Student: The target is an RNA-binding protein from Cupriavidus: MSILLLGNLDAAATDEEIGSFLVKYGLPQYTSIEHVAGDGTRPAVRLTFDTLDDDTLEKLRERIHDMFWRGHKISALVLRERFN
The starting design is a 67-residue minibinder: NELKKKLEKAFEKKQKALDKLMKEYKKAIKKHGPDNEEIIERIHEYFERKFDKIYEEYEKEVEKILQ

Structure prediction before any mutation:
């Protein structure tokens, strides 16, 4: 199980559109999606992938980080556990 | 078996094509200036069609393999 933080999204993008975008660029369908609270200017989501480990997700993160989608430069970060 | 090997080969072909095209896309963004929104949008539209083609070719290949 791994977690991707995907930020700077188009505010109009739906959960379904976000999932389809990721699948198009080679990620599996997310297991769950949670919207991250913020100031509303840089929407972000936290995506869980039950089928990926952190190292595999990092390779896919590197692919999509800084690409433009729906007029926005996407930020992508793998959320790693620092403490067990 | 042959079916599993064909599906794995199709998936790997897709992943290699995505990595190669993404490198070209990011190079184009960097070269033409990240600050010009109109140019960025045109580059995105150009590359998005190519990304769509990679996905479509993969789905067609999988469909043929499973047929």
């Amino acid at each position: 199980m791994s977690i991707l933080l995907l930020g700077n999204l188009d505010a109009a993008a739906t959960d379904e559109e976000i999932g389809s975008f990721l699948v198009k660029y080679g990620l599996p369908q997310y297991t769950s999606i949670e919207h991250v609270a913020g100031d509303g200017t840089r929407p972000a989501v936290r995506l869980t992938f039950d089928t990926l480990d952190d190292d595999t997700l990092e390779k896919l993160r590197e692919r999509i980080h800084d690409m433009f989608w729906r007029g926005h430069k996407i930020s992508a970060l793998v959320l790693r556990e620092r403490f067990n | 078996n042959e079916l599993k090997k064909k599906l794995e080969k199709a998936f790997e072909k897709k992943q290699k094509a995505l990595d190669k095209l993404m490198k070209e896309y990011k190079k184009a963004i960097k070269k033409h200036g990240p600050d010009n929104e109109e140019i960025i949008e045109r580059i995105h539209e150009y590359f998005e069609r190519k990304f769509d083609k990679i996905y479509e070719e993969y789905e067609k290949e999988v469909e043929k393999i499973l047929q």
Where do they meet?

Tutor: Binder helix 1 lays L18 and M22 against target Y25 and R63, while its Q15 and D19 make polar contacts with that arginine. Helix 2 reaches target K24, Y25 and the strand residue F68. All structures and effects on binding here are computed predictions, not measurements.

Student: Call the best design so far the template. Is the K14E, L18R, F51L version a better binder?

Tutor: No, it is predicted to be far poorer, with no reliable placement on the target. Binder K14 only grazes the site, but L18 and F51 both rest against target Y25. Arginine at 18 would also bring positive charge beside target R63, a plausible cause, though not isolated.

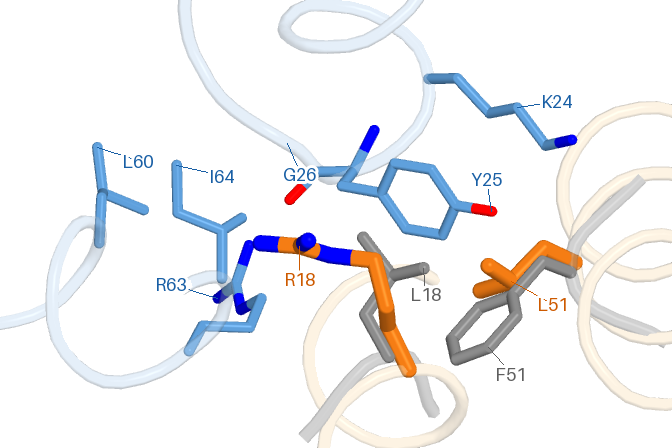
L18R and F51L are overlaid on the template near target Y25 and R63, with old side chains gray, new ones orange and target residues blue. These views use one predicted model apiece and draw its polar contacts as dashes; the description keeps to bonds found in a majority of the models.

Student: Would K64R hurt the binder's grip?

Tutor: No, predicted binding holds steady, and the template stays. This helix 2 position keeps its charge and has no lasting target contact either way. Binder Y55 loses its contact with target K24 at no apparent cost.

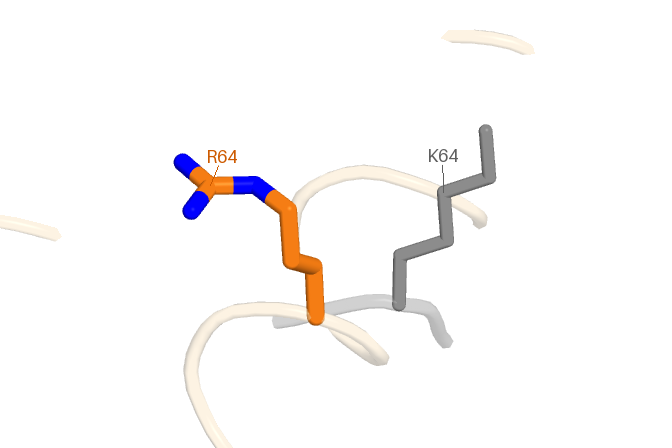
K64R is shown with no target residue close enough to draw.

Student: Are Y25M, Y46R and E48S together likely to strengthen binding?

Tutor: Yes, the predicted gain is large, and this becomes the template. Binder Y25 lies against target M67 and hydrogen-bonds to the F68 backbone, whereas methionine merely brushes M67. Serine at 48 replaces a salt bridge to target K24 with a hydrogen bond, and position 46 stays out of contact. Meanwhile, binder E37 and E41 gain packing against target F68, and H44 against target M67. Smaller side chains may let helix 2 settle against the strand, but no single substitution can take the credit.

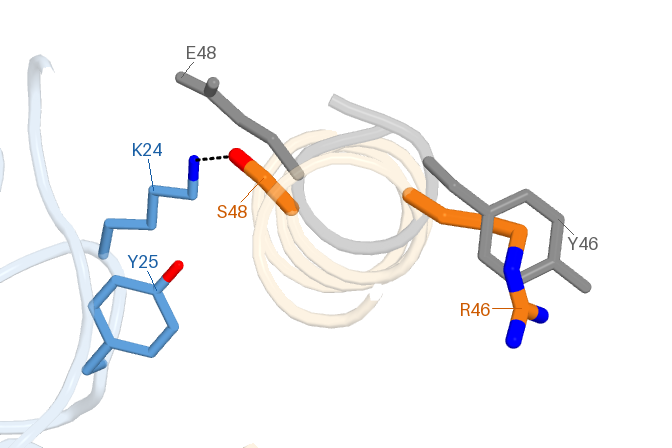
E48S and Y46R are shown with target K24 and Y25.

Student: With M25I, K26P and I40K, would it lose grip?

Tutor: Yes, its modelled grip loosens greatly, leaving no convincing complex. Binder M25 and K26 hardly reach the target, but I40 sits against target F68. Lysine would put a charge by that ring, and proline may disrupt helix 1.

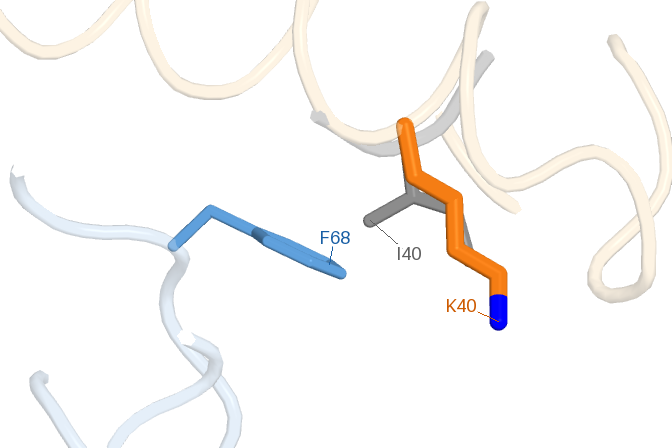
I40K is overlaid on the template beside target F68.

Student: Which better describes the L18N, S48D, D52L design: stronger than the template, or weaker?

Tutor: Much weaker by prediction, with no dependable pose. Binder S48 hydrogen-bonds to target K24, and D52 forms a salt bridge with it that leucine cannot make. Asparagine at 18 also offers less nonpolar surface to target Y25 and R63. Either loss could matter.

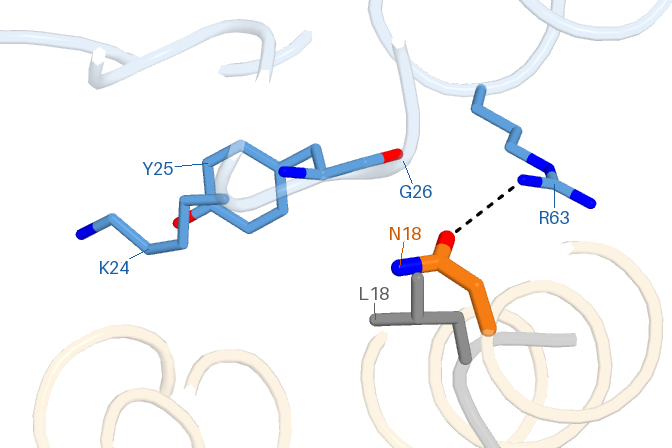
L18N is shown with target Y25 and R63.

Student: Does H44W make a better binder?

Tutor: No, a far poorer one is predicted, and its placement is uncertain. Binder H44 nestles against target M67 and F68 and hydrogen-bonds to the F68 backbone. Tryptophan is probably too bulky to preserve that arrangement, and here the substitution stands alone.

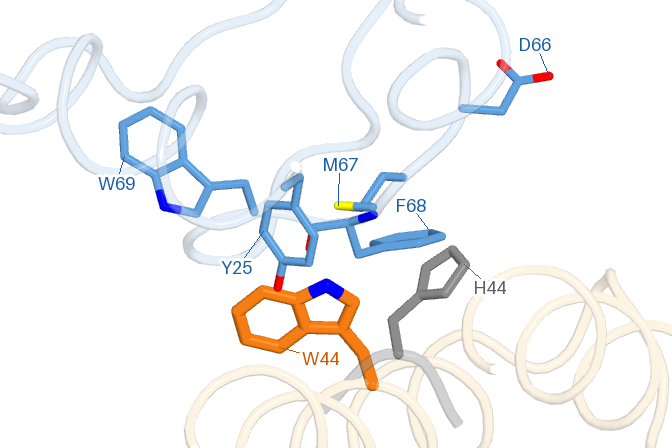
H44W is shown with target M67, F68 and W69.

Student: Would E37P with D52T hurt the grip?

Tutor: Yes, binding is expected to weaken sharply, with no clear docking. Binder E37 touches target F68 and pairs with target K73, while D52 pairs with target K24. Neither replacement is charged, so helix 2 probably loses its anchoring to these lysines.

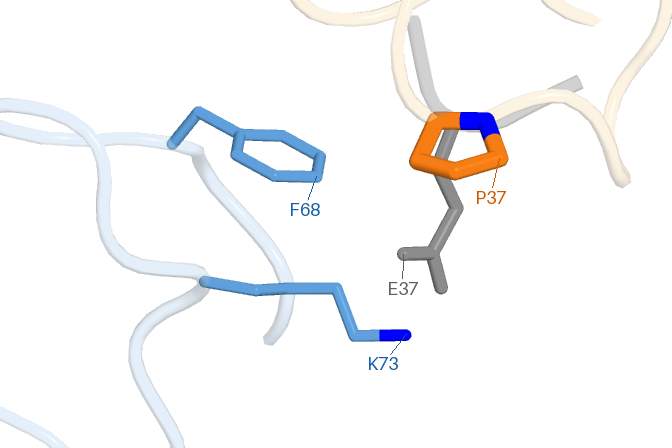
E37P is overlaid on the template near target F68 and K73.

Student: Is D19N with E41M likely to strengthen binding?

Tutor: No, predicted binding falls steeply, and no trustworthy pose emerges. Asparagine keeps the shape of binder D19 but lacks the charge for its salt bridge with target R63. Methionine may also disturb the fit of position 41 against target F68.

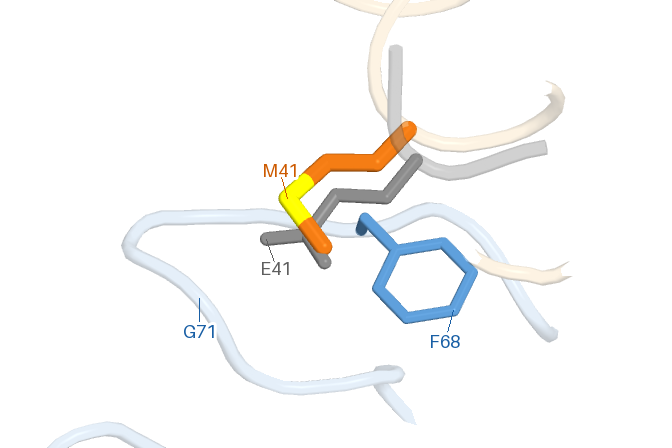
E41M is shown with target F68 and G71.

Student: If L18A and E41L were made, would the grip loosen?

Tutor: Yes, greatly in the prediction, which finds no settled complex. Alanine probably cannot fill the space binder L18 occupies against target Y25 and R63. Leucine at 41 might seem suited to target F68, but any benefit fails to rescue the pair.

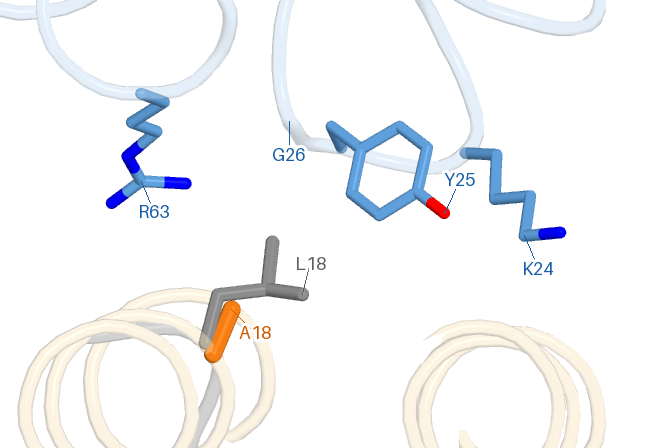
L18A is shown with target Y25 and R63.

Student: Is the E41D, S48E design stronger or weaker?

Tutor: Far weaker as modelled, without a reliable pose. Aspartate at 41 may fall short of target F68, and glutamate at 48 may crowd target K24 where serine fits. However, E48 forms a salt bridge there in the starting design, so it can be accommodated.

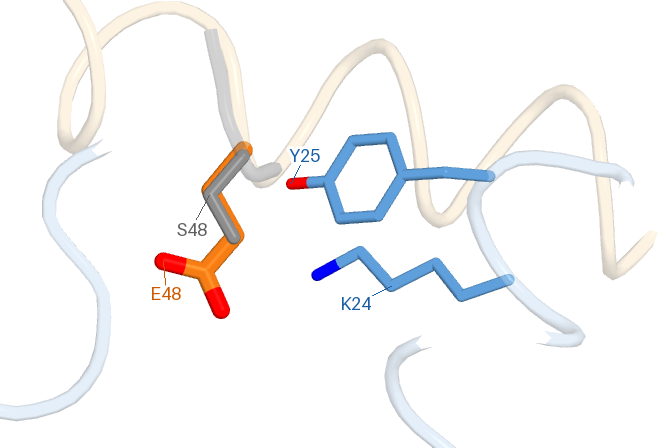
S48E is overlaid on the template near target K24 and Y25.

Student: Is the L18I version a better binder?

Tutor: Yes, it is predicted to be better and becomes the template. Like leucine, isoleucine rests against target Y25 and R63, so the contacts don't explain the gain. Its different branching may fit that surface more closely.

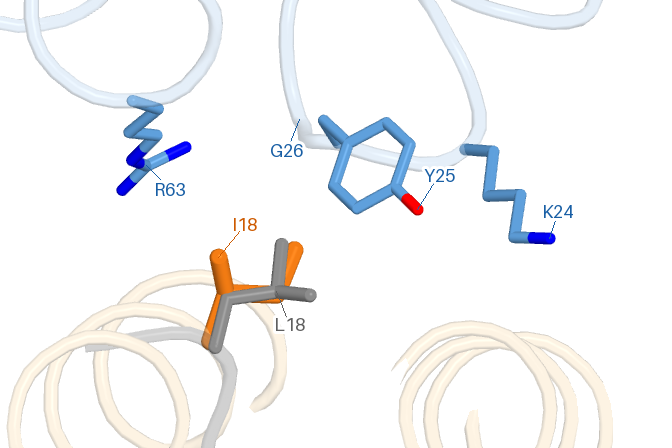
L18I is shown with target Y25 and R63.

Student: Would F11L, I18L and M22Y hurt the grip?

Tutor: Yes, computed binding is much weaker, with no convincing placement. Binder F11 only skims target G26, and leucine at 18 undoes the last gain but is tolerated earlier. That casts suspicion on tyrosine at 22, whose rigid ring may not fit where methionine meets target Y25 and R63.

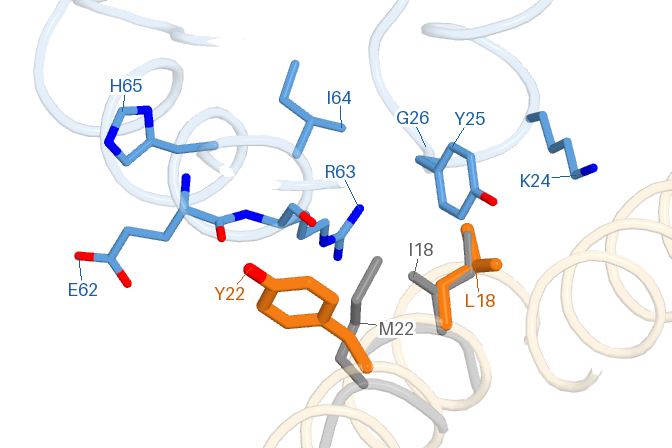
I18L and M22Y are overlaid on the template near target Y25 and R63.

Student: Is K31R with I40A likely to strengthen binding?

Tutor: No, it is predicted to weaken it. Binder position 31 has no lasting contact either way. Alanine at 40 still meets target F68, but probably covers less of the ring. New contacts from binder M22 to target M67 and binder K26 to the target E62 backbone do not compensate.

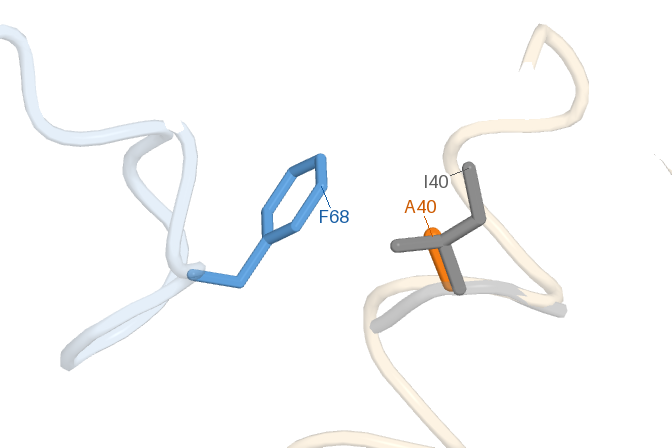
I40A is shown with target F68.

Student: With K14W and Y55L, would it lose grip?

Tutor: No, its predicted grip tightens, and this becomes the template. Binder K14 just brushes target V23, whereas tryptophan lies against V23 and the loop residue G26. Position 55 goes from packing against target V23 to grazing V23 and K24. Binder D52 gains packing with target K24, while Q15 loses its packing with target G26. The broad ring at 14 plausibly helps, though the two substitutions are not separated.

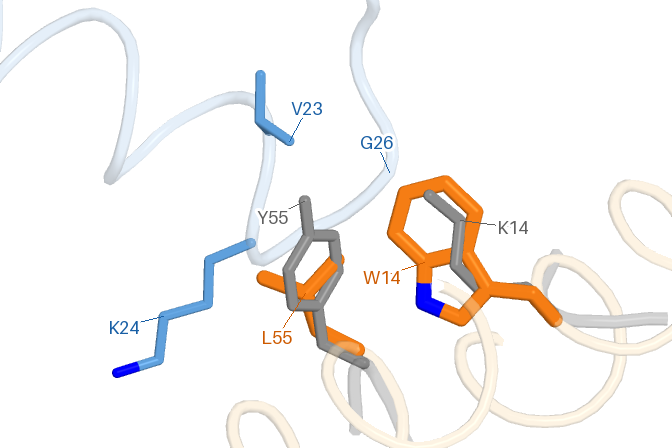
K14W and Y55L are shown with target V23, K24 and G26.

Student: Which describes Q15S, M22D and M25F together: stronger or weaker?

Tutor: Much weaker by prediction, with no dependable complex. Binder Q15 hydrogen-bonds to target R63 and the G26 backbone, which serine may be too short to reach. Aspartate at 22 puts charge where methionine lies against target Y25 and R63. Binder M25 scarcely meets target M67, so phenylalanine's part is unclear.

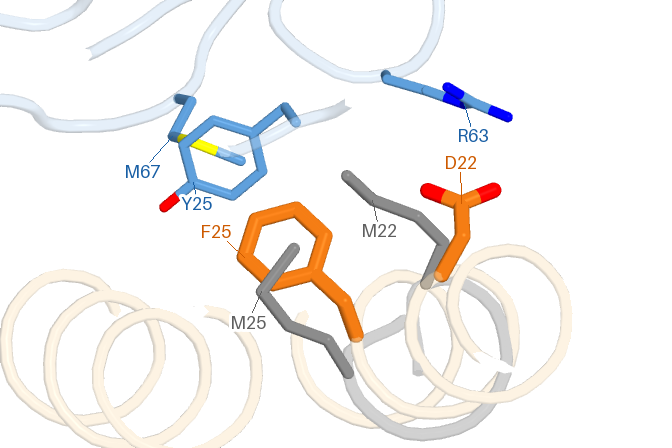
M22D and M25F are overlaid on the template near target Y25, R63 and M67.

Student: Is the K13A version a better binder?

Tutor: No, they are predicted to be on par, so the template stays. Neither side chain at this helix 1 position makes a lasting target contact.

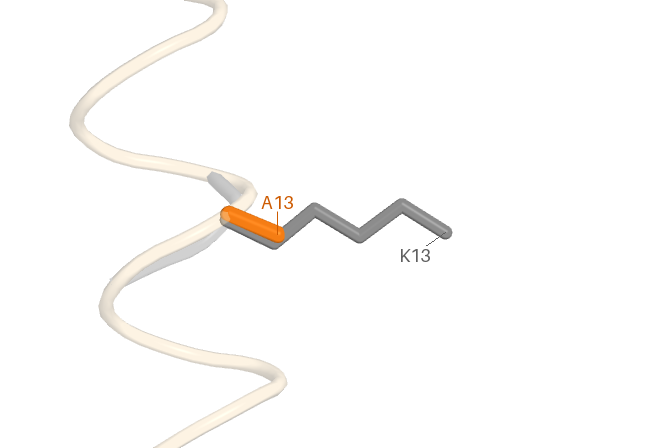
K13A is shown with no target residue close enough to draw.

Student: Which design is best overall?

Tutor: The one carrying K14W, L18I, Y25M, Y46R, E48S and Y55L: NELKKKLEKAFEKWQKAIDKLMKEMKKAIKKHGPDNEEIIERIHERFSRKFDKILEEYEKEVEKILQ
It is predicted to bind far better than the start, with a confidently modelled interface.

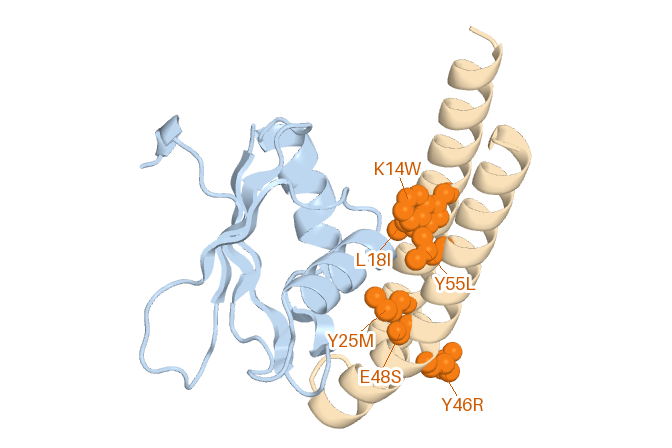
The final complex shows the target in pale blue and the binder in pale orange, with side chains that differ from the start as orange spheres.

Student: What does this target want from a binder?

Tutor: On helix 1, the predictions favor nonpolar packing: W14 against target V23 and G26, and I18 and M22 against target Y25 and R63. Beside these, binder Q15 supplies hydrogen bonds and D19 a negative charge for target R63.

On helix 2, they favor I40, E37 and E41 around target F68, with H44 bonding to its backbone, and F51 against target K24 and Y25. Acidic E37 and D52 pair with target K73 and K24, respectively, and the small, polar S48 also bonds to K24.

They argue against tryptophan at 44. Less certainly, because those substitutions come in groups, they disfavor small or polar residues at 18 and 40, tyrosine or aspartate at 22, prolines in the helices, and removing the charges at 19, 37 and 52.